The target is an HTH MerR-type domain-containing protein from an unclassified Chloroflexota bacterium, and the sequence used here may be just one domain of it. The binder is a 126-residue nanobody (VHH), numbered sequentially along its chain rather than by an antibody scheme.

Target sequence: MAANYRKRDSLPARMLTVSEVAEVLHVHPNTVRAWSRSGLLKAYRVGYRQDRRFKLQDINEFLISKQM

Starting nanobody: QVQLVESGGGLVQAGGSLRLSCAASGNLGIIGEVGWYRQTPGSQRELVATILVNRGRPAGNTNYVDSVKGRFTISGDNAKNTVYLQMSSLKPEDTAVYYCNLEQPSSSGGGLADYWGQGTQVTVSS

Modelled complex:
Amino acid sequence: MAANYRKRDSLPARMLTVSEVAEVLHVHPNTVRAWSRSGLLKAYRVGYRQDRRFKLQDINEFLISKQM
Amino acid sequence: QVQLVESGGGLVQAGGSLRLSCAASGNLGIIGEVGWYRQTPGSQRELVATILVNRGRPAGNTNYVDSVKGRFTISGDNAKNTVYLQMSSLKPEDTAVYYCNLEQPSSSGGGLADYWGQGTQVTVSS
Repeated sequence: MAANYRKRDSLPARMLTVSEVAEVLHVHPNTVRAWSRSGLLKAYRVGYRQDRRFKLQDINEFLISKQM
Repeated sequence: QVQLVESGGGLVQAGGSLRLSCAASGNLGIIGEVGWYRQTPGSQRELVATILVNRGRPAGNTNYVDSVKGRFTISGDNAKNTVYLQMSSLKPEDTAVYYCNLEQPSSSGGGLADYWGQGTQVTVSS
């Protein structure tokens, strides 16, 4: 049997927007922005507008650290 | 250590409806994404719809491929670790094996883990 999980090697990792993170975690988008500004939740800036994006792994690590 | 079980497939006439279910069990992470995919023989598995989940429970943020928008709805039951694909106005080109996928951060680190169900056949006759 394969190891403990399977990866999507042929697909890029999906990143979430501020609003997607807010909805999944049941918080206001401004809370997500504050977490990003404080450095608690790692954010990536993408495109010309420098929109914030978040990786599932970074969100998971953040949640573990806050015991959410 | 996640198990996904699809059900609800079958034979239906064009214009008809089916509801597929994907029941998840095992070590469900704090955040993940459930997707429905479909595949015909000789073709690549294609994305149909996605929904974000929190501890296996649907959390919104749905996406659909254009060919199913307005006809298919992905949803779930907050009391269950189950995601649904409601398929309406079915067409013969929707005939495929439908698979449920869960992508979530690996508990052992090093990225994302993918889990797949066994698939359920949907056949739409004209």

The site combines helical surface, around target residues Val24 and Leu56, with neighbouring loops. At the start, the nanobody's CDR1 residues Ile30 and Ile31 rest on the target's Val24, Leu56, Ile59 and Leu63, while CDR2 Leu52 covers its Leu16, Glu20 and Val24. CDR3 reaches the target's Leu56, Gln57 and Asn60, and its basic Lys7 and Arg8.

Every structure and binding effect described here is computed, not measured. Each mutant is built on the working design, the best so far, and compared with it.

After p.Asp114Leu, the binder is predicted to hold the target more loosely than the working design does. Asp114, in CDR3, lies against the target's Lys7 and Arg8 and hydrogen bonds to the Arg8 backbone. Leucine offers neither a negative charge nor a hydrogen-bonding side chain, but the mutant has no reliable pose in which to check the consequences. Asp114 stays.

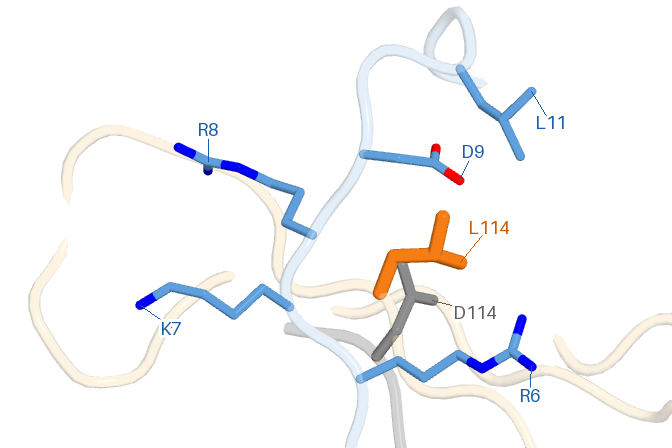
p.Asp114Leu near the target's Lys7 and Arg8, with the old side chain gray, the new one orange and target residues blue. Only one of the repeated predictions is pictured each time, with dashes for its possible hydrogen bonds; a bond that most other predictions lack is treated as absent in the text.

Upon p.Gly56Arg, the modelled complex forms more readily. Gly56 in CDR2 has no steady contact, whereas arginine lies along the target's Met68 and hydrogen bonds to its backbone, a bond that binder Arg55 gives up. The long side chain probably helps by supplying packing as well as a polar tip. Binder Arg57 also gains the target's His26, and Glu33 pairs with its Lys7, though Ala59 leaves its Val24. This becomes the working design.

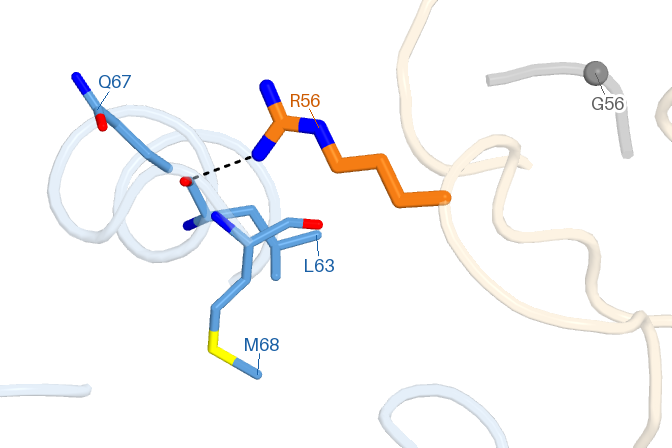
p.Gly56Arg with the target's Leu63, Gln67 and Met68, the old binder laid onto the new pose.

The predicted affinity conferred by p.Ile31Val trails that of the working design. Ile31 nestles among the target's Val24, Leu56, Ile59, Asn60 and Leu63. Valine, one carbon shorter, loses that packing, although the binder backbone at 30 and 31 now hydrogen bonds to Asn60. In this background the exchange seems a poor one, and Ile31 is retained.

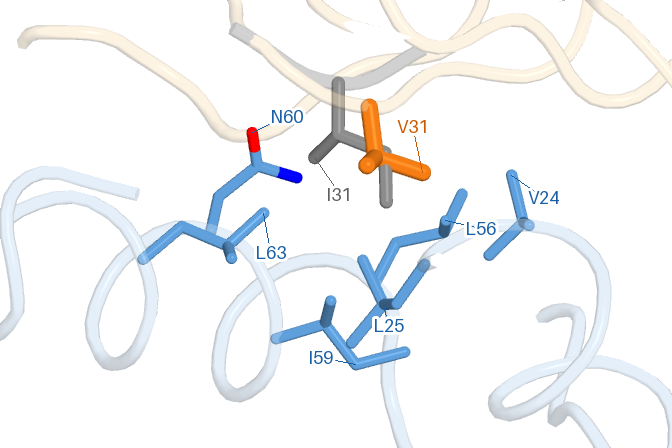
p.Ile31Val among the target's Val24, Leu56, Ile59, Asn60 and Leu63.

The complex with the p.Pro105Ala + p.Leu112Thr mutant is computed to be tighter. Both CDR3 side chains shrink: Ala105 keeps the target's Gln57 and Asn60 but releases Leu56, and Thr112 only grazes Ala13, Leu56 and Gln57, having lost leucine's packing on the latter two. Binder Glu103 moves onto Leu56, Asp114 settles against Lys7, and the Ile30 backbone bonds to Asn60. The smaller residues may let their neighbours seat better, though neither can be credited alone. Both are carried forward.

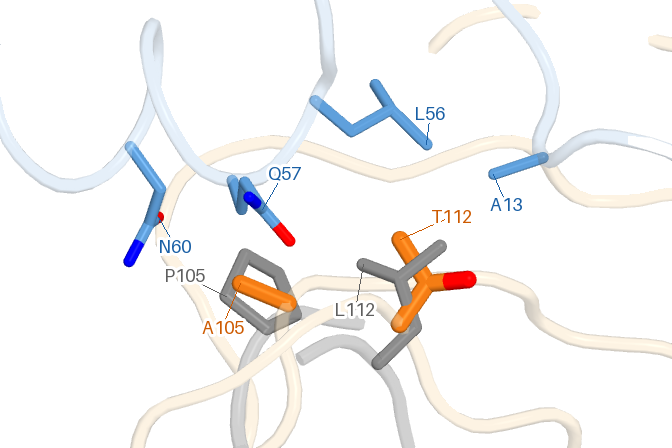
p.Pro105Ala + p.Leu112Thr beside the target's Ala13, Leu56, Gln57 and Asn60.

The p.Asp114Ser mutant is expected to bind far less avidly than the working design. Serine only brushes the target's Lys7, binder Glu103 loses its salt bridges to Lys7 and Arg8, and Arg56 loses a bond to the target's Leu63 backbone. Here Asp114 appears to support a wider charged network, and it remains.

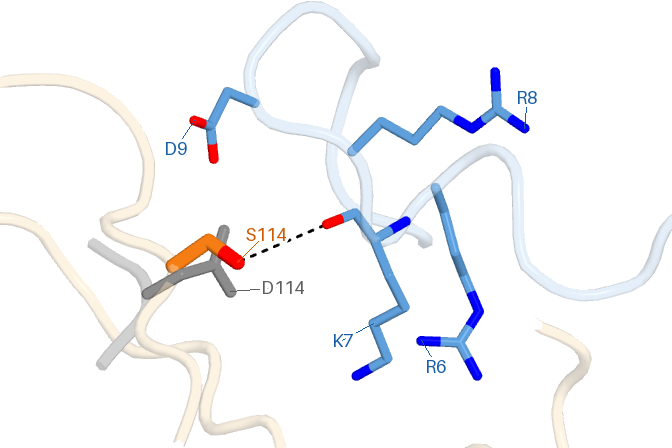
p.Asp114Ser near the target's Arg6, Lys7, Arg8 and Asp9.

After p.Ser107Pro + p.Asp114Ser, the binder is expected to grip more loosely. CDR3 position 107 has no steady contact with either side chain, and Ser114 lets go of the target's Lys7. The pose shifts: binder Tyr37, Arg45 and Arg56 lose contacts with the target's Lys7, Tyr5 and Leu63 respectively, while Thr112 gains its Ala13. A weakened hold on the target's N-terminal stretch may again be the cost. Neither mutation is kept.

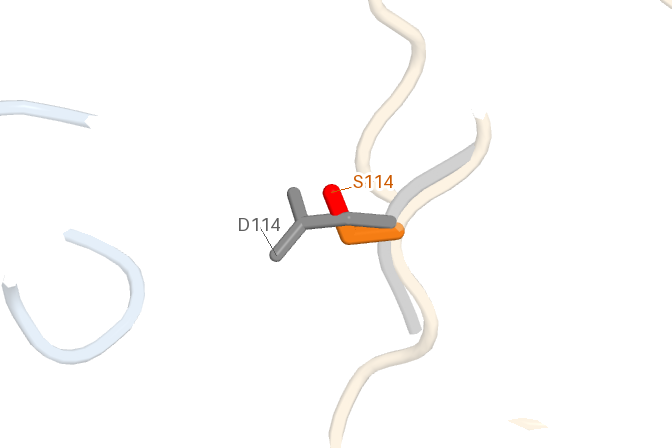
p.Asp114Ser, with the old binder laid onto the new pose and no target residue close enough to draw.

Upon p.Ser106Phe, the complex is predicted to form far less readily. Neither serine nor phenylalanine at this CDR3 position steadily touches the target, so the contacts do not explain the drop. A bulky ring might disturb the loop's shape. Ser106 stays.

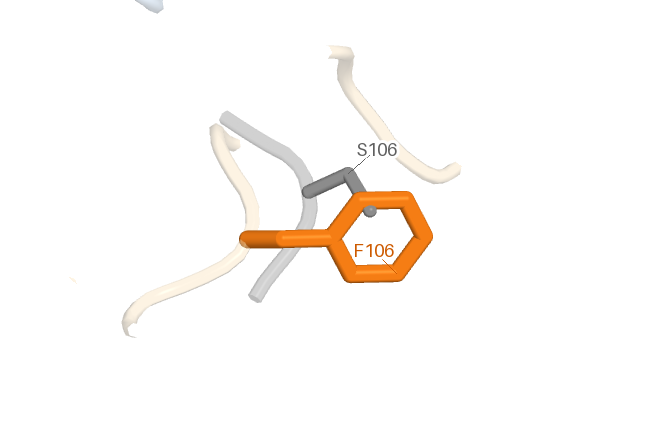
p.Ser106Phe, with no target residue close enough to draw.

The computed affinity conferred by p.Ser107Pro alone roughly equals that of the working design. Proline restricts the backbone but, like serine, finds no lasting partner on the target. This suggests that Ser114 caused the loss when the two were combined. The working design is unchanged.

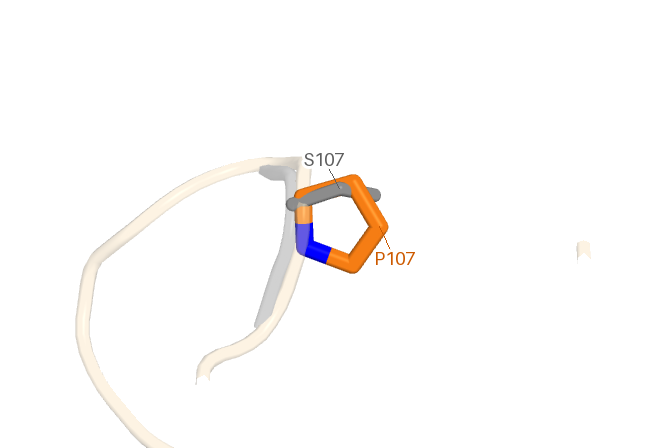
p.Ser107Pro, with no target residue within drawing range.

The complex with the p.Glu103Ile + p.Asp114Ser mutant is modelled as about as tight as the working design's. Ile103 trades glutamate's salt bridges with the target's Lys7 and Arg8 for a place against Ala13, while keeping Leu56. Ser114 only skims the target's Ser10 and Leu11. Binder Tyr37, Arg45 and Asn101 lose their N-terminal partners, and Thr112 gains Ala13. Since Ser114 alone is so costly, isoleucine seems to compensate with hydrophobic packing. The pair is not adopted.

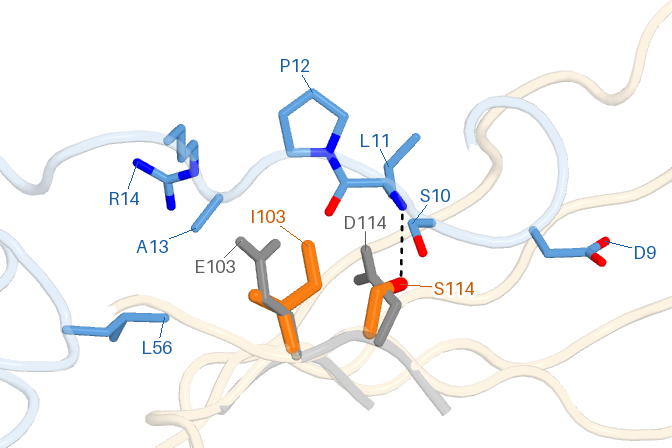
p.Glu103Ile + p.Asp114Ser with the target's Ser10, Leu11, Ala13 and Leu56.

The p.Gly29Ser mutant is predicted to bind more avidly. This CDR1 position only grazes the target's Asn60 before and after, so the contacts offer no explanation. Serine is less flexible than glycine and may steady the loop. Ser29 joins the working design.

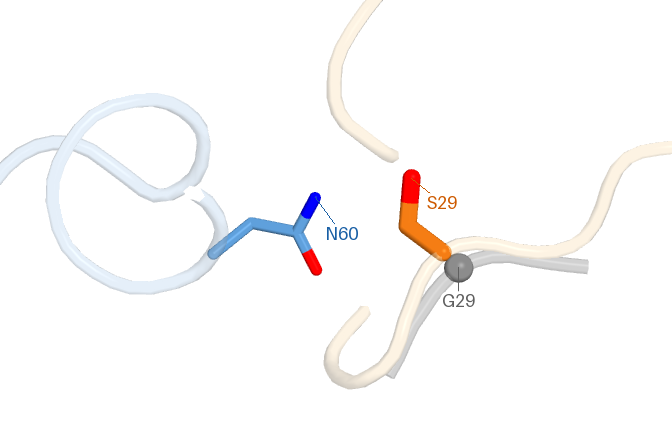
p.Gly29Ser beside the target's Asn60.

After p.Ile30Leu + p.Ile31Asp, the predicted hold is far looser. In the working design Ile30 covers the target's Leu63 and Ile64 and bonds to Asn60 through its backbone, while Ile31 covers Leu56 and Ile59. The mutant yields no dependable pose. Burying a charge in this oily patch is the likelier problem, but the mutations are not tested separately. Both are discarded.

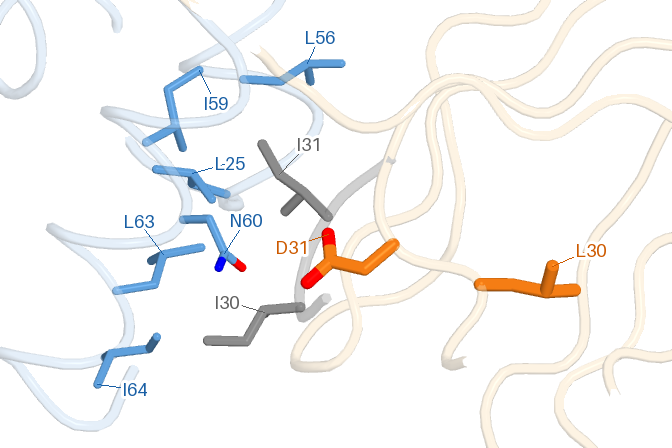
p.Ile30Leu + p.Ile31Asp laid onto the earlier design's pose, near the target's Leu56, Ile59, Leu63 and Ile64.

Upon p.Ser107Pro, now alongside Ser29, the modelled complex forms about as readily. Position 107 again makes no steady contact, and binder Thr112 picks up the target's Leu56 without evident benefit. Ser107 is retained.

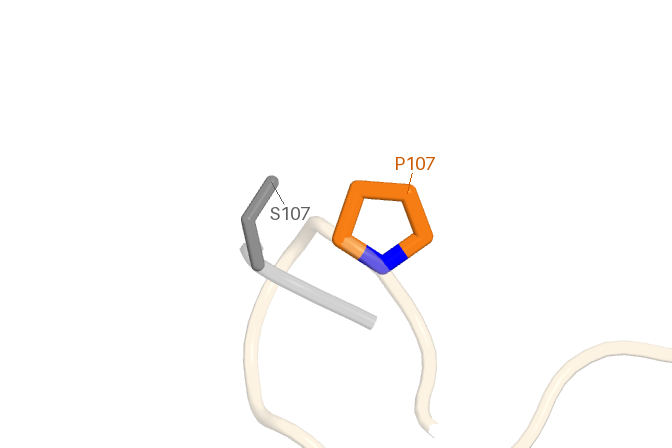
p.Ser107Pro in the Ser29 background, with no target residue near enough to draw.

The predicted affinity conferred by p.Ile30Pro + p.Pro58Ala falls far short of the working design's. Pro30 still touches the target's Asn60, Leu63 and Ile64, but the backbone bond to Asn60 disappears, plausibly because proline has no amide hydrogen. In CDR2, Ala58 keeps its backbone bond to the target's His26 but loses the packing of the proline ring. Binder Arg56 also stops packing on Met68 and Asn61 loses its bond to the Val24 backbone, although Ile31 gains the target's Leu25. Either mutation could be responsible, and neither is kept.

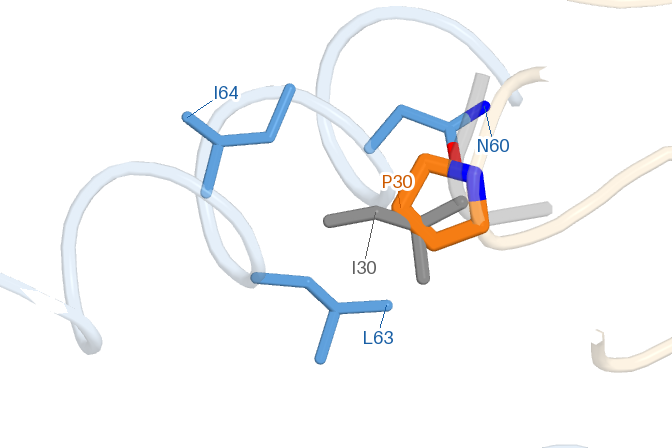
p.Ile30Pro against the target's Asn60, Leu63 and Ile64.

The complex with the p.Ile31Val + p.Asp114Ser mutant is computed to be tighter. Val31 exchanges the target's Leu56 and Ile59 for Val24 and a backbone bond to Asn60. Ser114 gives up aspartate's salt bridge to the target's Lys7, binder Asn101 leaves Lys7 too, and Asn61 loses its bond to the Val24 backbone. Each mutation alone is unfavorable in an earlier background, and these contacts do not readily explain the reversal. Their effects evidently depend on each other or on the intervening changes. Both enter the working design.

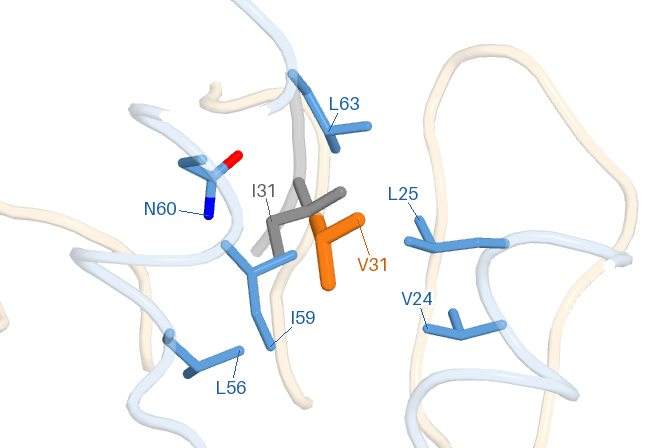
p.Ile31Val with the target's Val24, Leu56, Ile59 and Asn60.

The p.Val31Thr + p.Tyr115Gly mutant is expected to bind far less avidly. Threonine resembles valine in shape but carries a hydroxyl. It loses the target's Val24 and the bond to Asn60, making only glancing contact along the helix. The pose moves, and binder Gly111 loses its backbone bond to the target's Gln57. Polarity at 31 may be to blame, but CDR3 Tyr115, though it has no steady target contact, could be bracing the loop. Both are dropped.

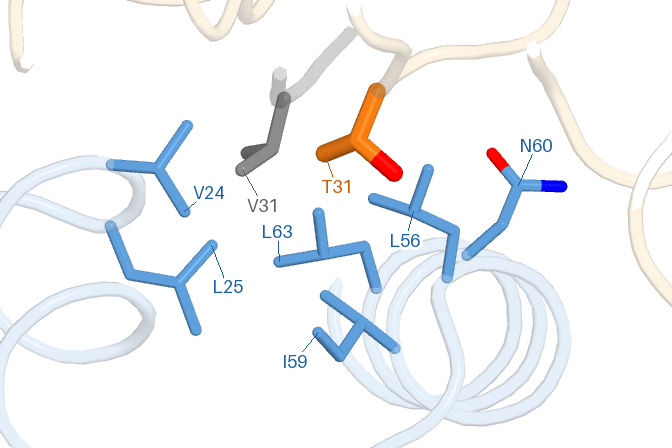
p.Val31Thr near the target's Val24, Leu56, Ile59, Asn60 and Leu63.

After p.Ile30Tyr + p.Leu52Arg, the binder is expected to hold on far more loosely, and no convincing pose emerges. Tyrosine may be too large for Ile30's place on the target's Leu63. Arginine could in principle pair with the target's Glu20, but it replaces a leucine that also covers the nonpolar Leu16 and Val24. The two effects cannot be separated, and the working design stands.

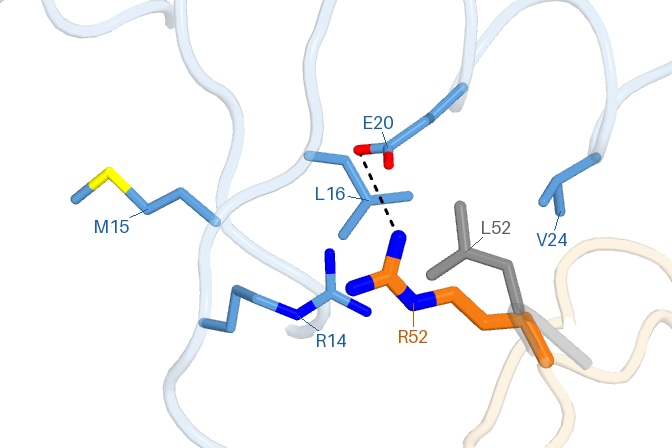
p.Leu52Arg near the target's Arg14, Leu16, Glu20 and Val24.

Upon p.Pro58Thr + p.Thr112Gln, the complex is predicted to form less readily. Thr58 still touches and hydrogen bonds to the target's His26, and Gln112 adds Leu56 to its contact with Ala13. Binder Ile30 gains Ile64, but Val31 slides from the target's Val24 onto Ile59 and Asn60, losing its backbone bond, and Arg56 loses its bond to Met68. These indirect losses may outweigh the added packing. Neither mutation is adopted.

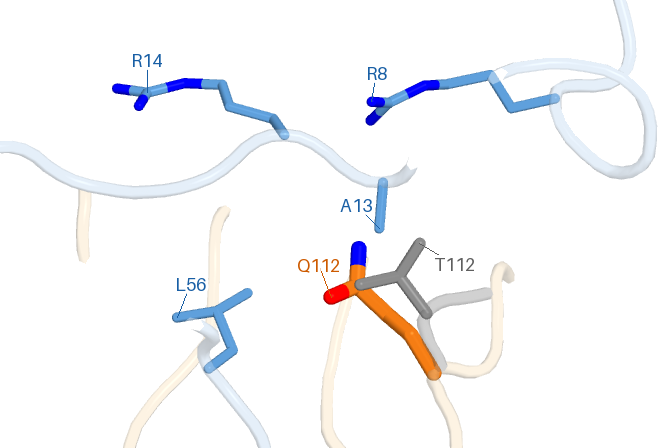
p.Thr112Gln beside the target's Ala13, Arg14 and Leu56.

The best design overall therefore carries p.Gly29Ser + p.Ile31Val + p.Gly56Arg + p.Pro105Ala + p.Leu112Thr + p.Asp114Ser. It is predicted to bind far better than the starting nanobody, with a confidently modelled interface.

Final nanobody: QVQLVESGGGLVQAGGSLRLSCAASGNLSIVGEVGWYRQTPGSQRELVATILVNRRRPAGNTNYVDSVKGRFTISGDNAKNTVYLQMSSLKPEDTAVYYCNLEQASSSGGGTASYWGQGTQVTVSS

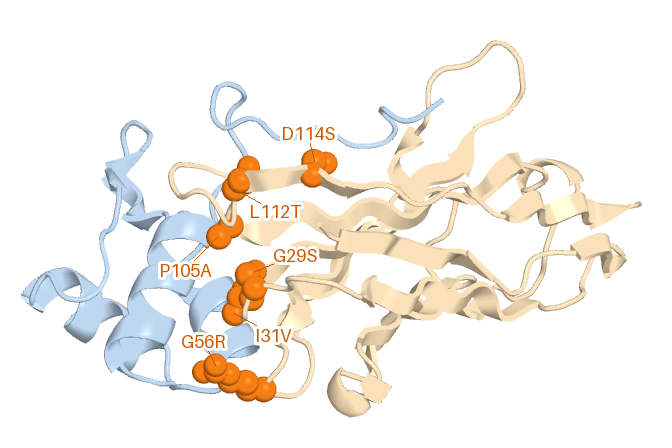
The whole final complex, with the target pale blue, the binder pale orange and side chains that differ from the start as orange spheres.

For this target, the predictions favor aliphatic side chains at binder positions 30, 31 and 52, covering the target's Leu63, Val24 and Leu16, with the CDR1 backbone free to bond to its Asn60. In CDR2 they favor a long arginine at 56 reaching the target's Met68, and retain Arg57 and Pro58 against its His26. Binder Glu33, Asn54 and Asn61 add polar links to the target's Arg14, Val24 backbone and Glu23, though none is mutated here. Serine is preferred to glycine at 29, as is the compact pair Ala105 and Thr112, beside the target's Asn60 and Ala13, to the larger originals.

The predictions disfavor phenylalanine at 106 and, with the caution that these appear only in double mutants, polar residues at 31, proline or tyrosine at 30, arginine at 52 and loss of Pro58 or Tyr115. Proline at 107 brings no gain. Isoleucine versus valine at 31, and aspartate versus serine at 114, depend on context and are best judged together.